Designing a minibinder for a metal-sulfur cluster assembly factor

The target is a metal-sulfur cluster assembly factor from Actinomycetes, possibly one domain of it.

Target sequence: MTVLMADVLDALREVIDPDLGVNVVDLGFVRDIDLDSSPVVLTMTLTSPACPLTGVMEDQMTAALAGMLTGYEVRWVFRPAWSPALISAEGRNQLAAIGFRL

Starting binder: QSVKERKRELKEEMLDALDFAAEEQGIPDPELVRDVVKEYVDGVLAKAGDNLLAALRPLRKYFFRLMIELNR

The two are predicted to dock like this:
Amino acid sequence: MTVLMADVLDALREVIDPDLGVNVVDLGFVRDIDLDSSPVVLTMTLTSPACPLTGVMEDQMTAALAGMLTGYEVRWVFRPAWSPALISAEGRNQLAAIGFRL
Amino acid sequence: QSVKERKRELKEEMLDALDFAAEEQGIPDPELVRDVVKEYVDGVLAKAGDNLLAALRPLRKYFFRLMIELNR
Repeated sequence: MTVLMADVLDALREVIDPDLGVNVVDLGFVRDIDLDSSPVVLTMTLTSPACPLTGVMEDQMTAALAGMLTGYEVRWVFRPAWSPALISAEGRNQLAAIGFRL
Repeated sequence: QSVKERKRELKEEMLDALDFAAEEQGIPDPELVRDVVKEYVDGVLAKAGDNLLAALRPLRKYFFRLMIELNR
């Protein structure tokens, strides 16, 4: 069975940043998905070097990817830096609704 | 490891992260931005006292807003 990149991204849209209430894909936090590695490696970006919420988001990833991936590693990186340019149009709309000016 | 040392390390990590983001994005007047950020981080750490976990979410939220403002 072949897992597609688009299917992984769709599943990751169920993972919500608990501070912002917006999913990690629309926020541009999904840096890379390496489906060719063993184990599969999901590289997520941090917006702050001392993020206390990685475990909460990883628990959500486990639920969202259940039955799709039989194992994977999550790697949280600060480099290259996250940028607001990575926020999707939907992410910008949701952030604007809670008071951000993008 | 003492609370004082952990505060210093966290502050250094935050400022290093700012310096890296500023270099990648080419923000204007990076020394002024750095001074403002340093002052804010010092304030949050002082308010947290010995409870550094209490500082982490405010600093995370601040950094997110900061990156948005610097890229407008």

All structures and changes in binding are predicted, not measured.

Step 1. Benchmarked against the starting binder, the Phe64Leu, Ile68Met variant ranks lower for predicted binding. Phe64, on the binder's third helix, lies among target Leu20, Thr47, Trp82, Leu95 and Phe100. Leucine loses the last two. Met68 reaches Trp82 and Leu95, but apparently cannot make up for the missing ring. The starting binder remains the parent sequence.

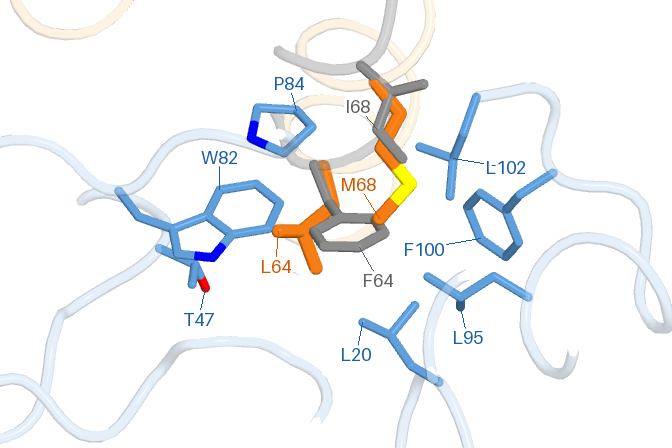
Phe64Leu and Ile68Met near target Trp82, Leu95 and Phe100, with old side chains gray, new ones orange and target residues blue. Dashes in these pictures mark polar contacts in a single prediction; the discussion ignores those that don't recur across predictions.

Step 2. Modeling suggests that with Gln25Leu, Arg60Lys and Phe64Tyr the binder loses much of its affinity. No reliable complex emerges, so explanations are tentative. Lysine may not reproduce Arg60's salt bridges to both target Asp17 and Asp19, and tyrosine would bring a hydroxyl into largely nonpolar surroundings. The mutations are dropped.

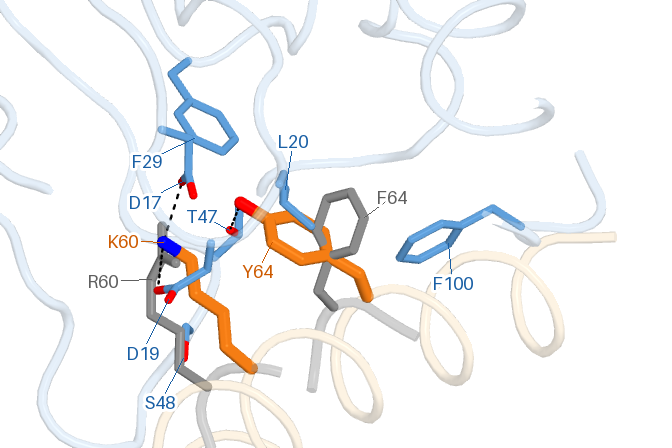
Arg60Lys and Phe64Tyr with target Asp17, Asp19, Leu20 and Phe100.

Step 3. The computed verdict on Glu13Lys, Met14Lys and Leu56Met is a large loss in affinity. Binder positions 13 and 14, on the first helix, give up target Pro49, with Lys13 moving to Ala50, while position 56 leaves Pro52. Lost packing on these nonpolar proline rings plausibly contributes. The parent sequence stands.

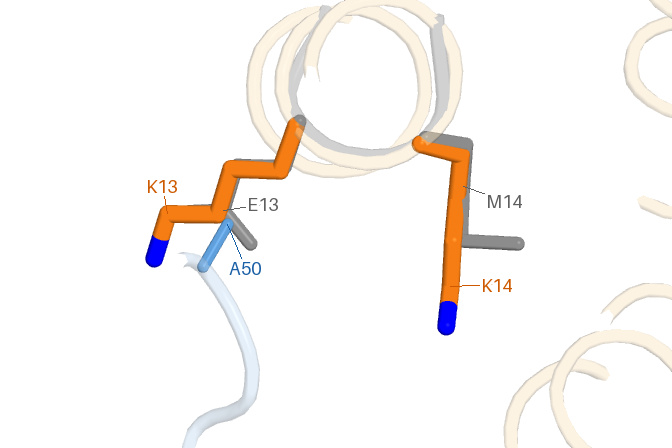
Glu13Lys and Met14Lys near target Ala50, with the old binder overlaid on the new pose.

Step 4. The Ala17Val, Arg57Lys, Arg72Trp variant is predicted to bind far worse and is discarded. In the parent sequence, Ala17 rests against target Pro49 and Phe78, Arg57 pairs with Asp19, and Arg72 hydrogen-bonds to the Arg101 backbone. The variant cannot be placed with confidence, leaving the cause unresolved.

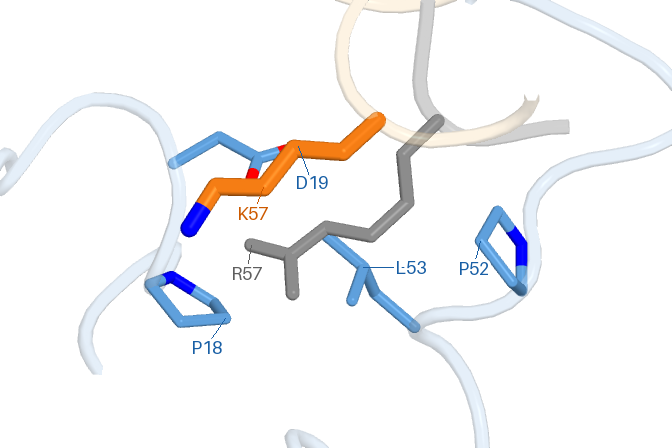
Arg57Lys with target Pro18, Asp19, Pro52 and Leu53.

Step 5. Here Glu13Asn, Ala21Arg and Phe64Leu lower predicted binding. Leu64 keeps target Leu95 and Phe100 this time but loses Thr47, again covering less than phenylalanine. Binder Arg21 finds no lasting partner, and positions 13, 14 and 17 all leave target Pro49. Either loss of packing could matter, and nothing is carried forward.

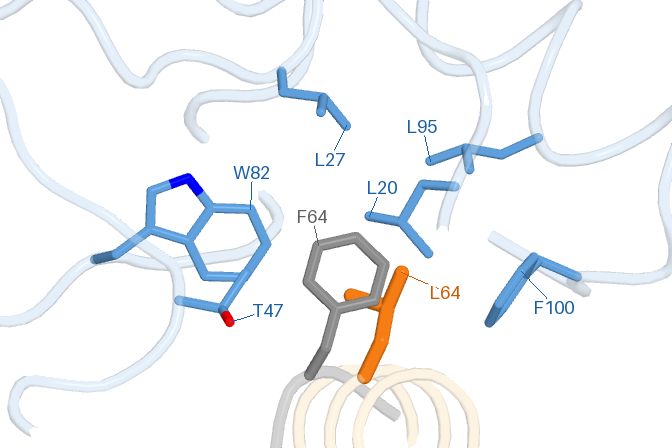
Phe64Leu among target Leu20, Thr47, Trp82, Leu95 and Phe100.

Step 6. Against the parent sequence, the Ala21Glu, Arg65Ile variant ranks far lower for predicted binding and is set aside. Ile65 contacts target Phe100 as arginine did, Glu21 merely grazes Ser83, and binder Ala17 loses Pro49. These small shifts do not explain so large a drop.

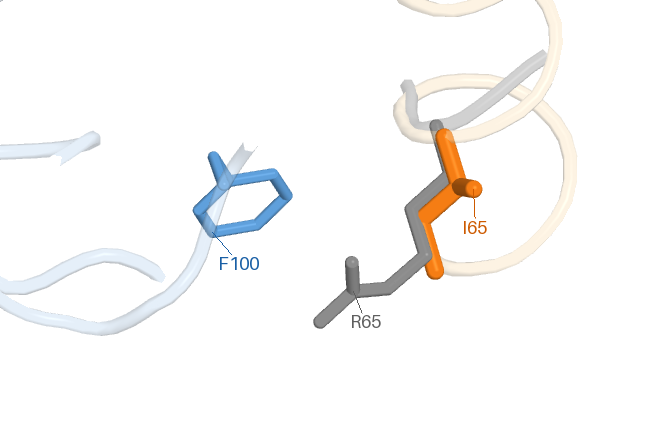
Arg65Ile beside target Phe100.

Step 7. Modeling suggests that Phe20Asp, Arg57His and Arg72Tyr cost the binder affinity. Asp20 trades the ring's packing on target Arg79, Pro80 and Ala81 for a salt bridge to Arg79. His57 gives up the salt bridge to target Asp19, while Tyr72 adds contact with Leu102. The losses seem to outweigh the gains, and the parent sequence stays.

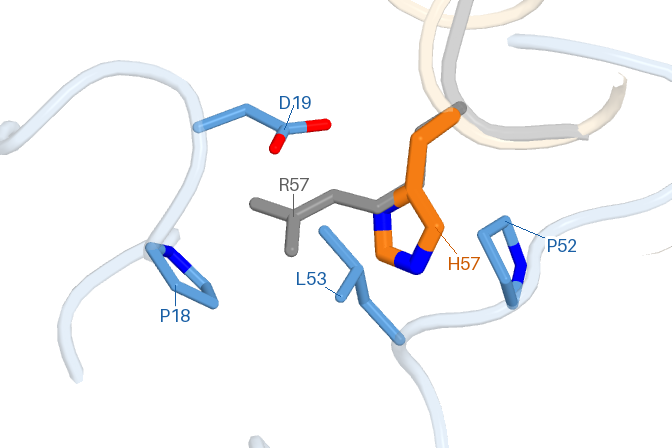
Arg57His with target Asp19, Pro52 and Leu53.

Step 8. The prediction for Leu10Met, Gln25Ile and Leu56Arg is a loss in affinity. Arg56 forms a salt bridge to target Asp19, a sensible charge match. However, binder Met10 and Ile25 make no consistent contact, Met14 leaves target Pro49, and Ala17 leaves Phe78. Weaker first-helix packing may offset the new bridge. The set is not kept.

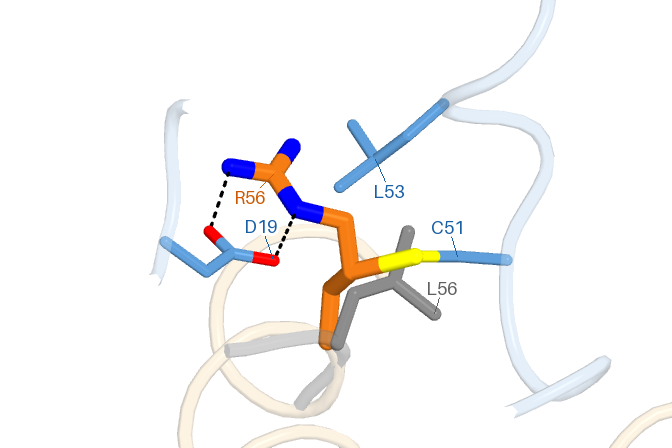
Leu56Arg near target Asp19 and Leu53, with the old binder overlaid on the new pose.

Step 9. The Gln25Leu, Asn71Gln variant is predicted to bind better and becomes the parent sequence. The mutated sites say little about why: Leu25 only brushes target Ser83, and Gln71 meets Pro84 as asparagine did. The benefit may be indirect, since binder Phe20 now reaches target Phe78 and Glu24 settles against Ala81.

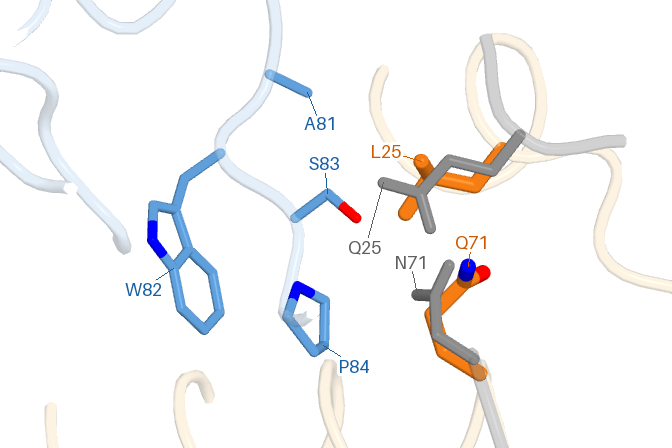
Gln25Leu and Asn71Gln near target Ala81, Trp82, Ser83 and Pro84.

Step 10. Here Glu13Phe, Leu56Arg and Arg65Gln raise predicted binding, and all are carried forward. The binder shifts, laying Phe13 across target Ala50, Cys51 and Pro52, a nonpolar stretch suited to a ring. Binder Phe20 takes over Pro49 from Met14 and Ala17. Arg56 again pairs with target Asp19, and Gln65 hydrogen-bonds to the Arg101 backbone while removing a positive charge near that residue. No single mutation can take the credit.

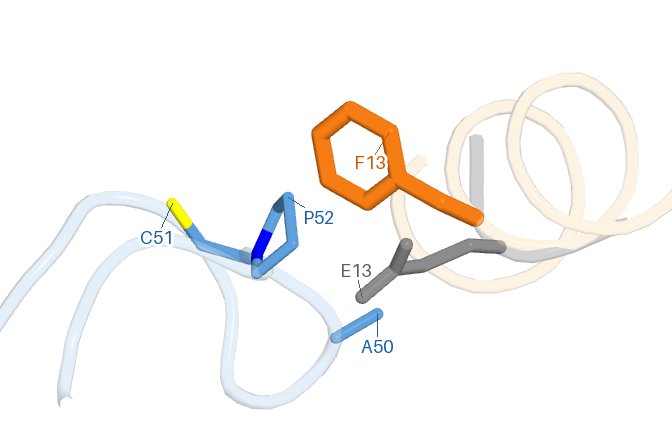
Glu13Phe with target Ala50, Cys51 and Pro52, the old binder overlaid on the new pose.

Step 11. Benchmarked against the new parent sequence, the Ala17Phe, Phe20Asn, Gln65Tyr variant ranks far lower for predicted binding and is dropped. Phe17 gains packing on target Leu46, Thr47, Pro49 and Phe78, but Asn20 holds only Phe78. Tyr65 loses the hydrogen bond to target Arg101, and binder Glu24 loses its salt bridge to Arg79. A ring at 17 apparently cannot compensate.

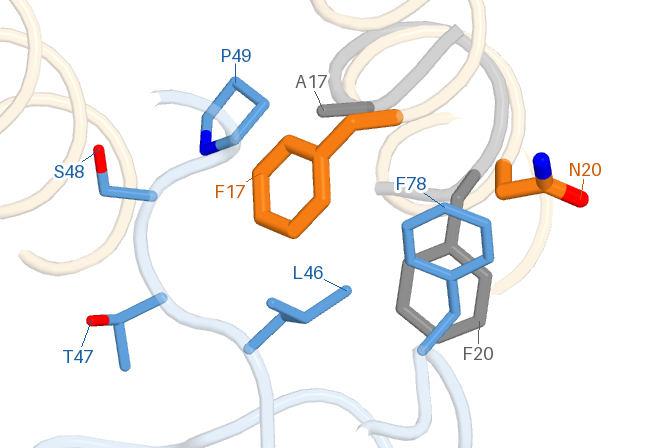
Ala17Phe and Phe20Asn near target Thr47, Pro49 and Phe78, with the old binder overlaid on the new pose.

Step 12. Modeling suggests that with Ala17Ser, Phe20Trp and Lys61Arg the binder gains affinity. Ser17 turns a glancing contact with target Ser48 into a hydrogen bond. Trp20 covers target Ser48, Pro49, Phe78 and Ala81, as phenylalanine did, with a broader ring. Arg61 keeps target Phe100 and adds a hydrogen bond to the Asp19 backbone. Polar bonds added without sacrificing this packing may explain the gain. This variant becomes the parent sequence.

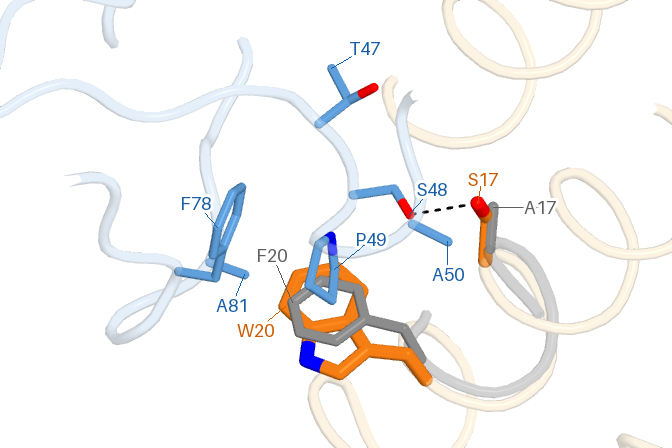
Ala17Ser and Phe20Trp with target Ser48, Pro49, Phe78 and Ala81.

Step 13. The expected result of Glu24Val, Arg56Gln and Arg61Phe is a loss in affinity. Val24 forfeits the salt bridge to target Arg79, and Gln56 reduces the one with Asp19 to a hydrogen bond. Phe61 gains target Leu20 and Ile98 but cannot bond to the Asp19 backbone. Extra nonpolar contact seems a poor exchange for these pairings, and the parent sequence stands.

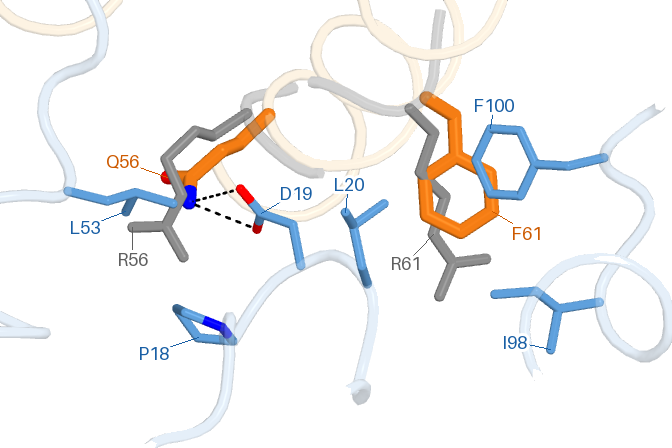
Arg56Gln and Arg61Phe with target Asp19, Leu20, Ile98 and Phe100.

Step 14. The Phe13Glu, Trp20Lys, Phe64Ile variant is predicted to bind far worse and is not kept. Three aromatic rings go at once. Glu13 retains only target Ala50, Lys20 scarcely reaches Phe78 and Arg79, and Ile64 loses Leu27, Thr47 and Leu95. Thinner packing on both binder helices is the likely cause.

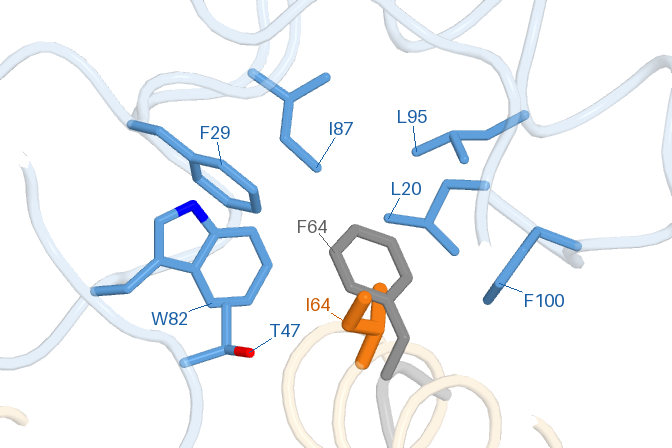
Phe64Ile among target Leu20, Thr47, Trp82, Leu95 and Phe100.

Step 15. Here Leu25Phe, Phe64Gln and Glu69Ile sharply lower predicted binding, and are discarded. No trustworthy binding mode appears. Glutamine would put a polar amide in the target's hydrophobic pocket, and isoleucine cannot keep Glu69's salt bridge to target Arg101. Either could contribute, as could the added bulk at binder position 25.

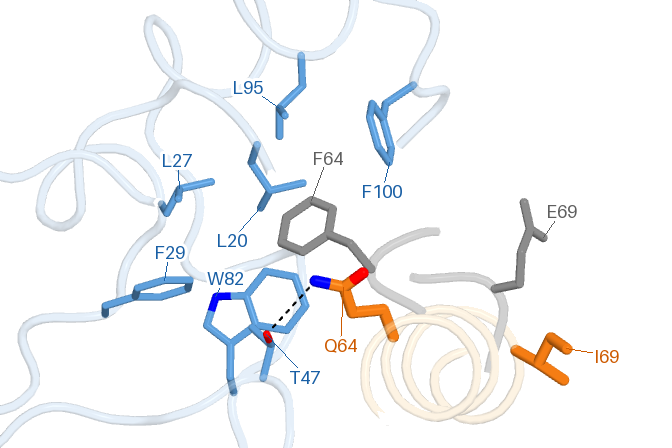
Phe64Gln and Glu69Ile, with target Leu20, Trp82, Leu95 and Phe100.

Step 16. Against the parent sequence, the Trp20Lys, Arg61Phe variant ranks far lower for predicted binding and is set aside. Lys20 keeps only target Phe78, and Phe61 again exchanges the Asp19 backbone bond for packing on Leu20 and Ile98. Binder Phe64 is still present, so its ring alone does not appear sufficient.

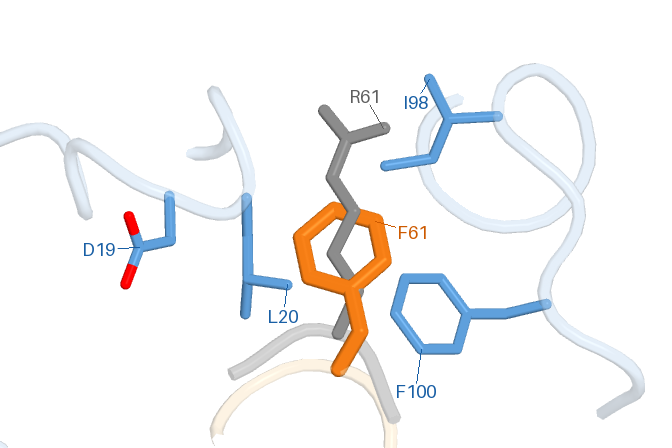
Arg61Phe with target Asp19, Leu20, Ile98 and Phe100.

The best design is that of step 12, combining the mutations of steps 9, 10 and 12. It has a confidently modeled interface and is predicted to bind far better than the starting binder.

Final sequence: QSVKERKRELKEFMLDSLDWAAEELGIPDPELVRDVVKEYVDGVLAKAGDNLLAARRPLRRYFFQLMIELQR

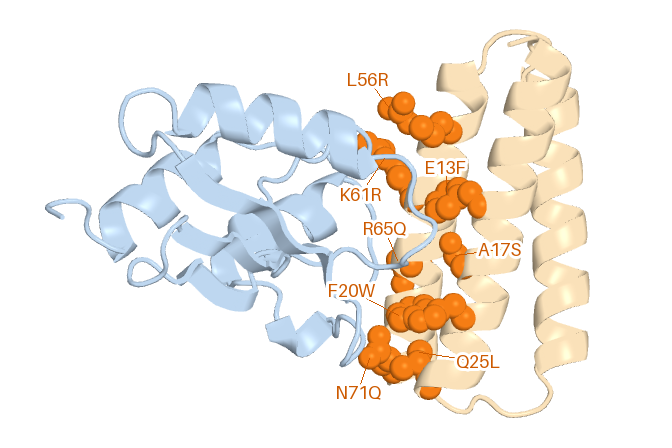
The final complex, with the target pale blue, the binder pale orange and side chains that differ from the start as orange spheres.

Since mutations always come in groups, the preferences at individual positions are inferences. The predictions favor three aromatic anchors on the binder: Phe64 in the pocket lined by target Leu20, Leu27, Trp82, Leu95 and Phe100; tryptophan or phenylalanine at 20, over target Pro49 and Phe78; and Phe13, along target Ala50 to Pro52. Every variant that replaces Phe64, or puts aspartate, asparagine or lysine at 20, fares worse.

Around these anchors, the predictions favor matched polar groups. Binder arginines at 56, 57, 60 and 61 gather at the target's acidic loop, with Arg60 bridging Asp17 and Asp19. Binder Glu24 and Glu69 pair with target Arg79 and Arg101, a small serine at 17 bonds to target Ser48, and Gln65, Gln71 and Arg72 bond to the target backbone. The changes to avoid are removing the anchoring rings and trading these polar partners for hydrophobic bulk, even where that bulk touches more of the target.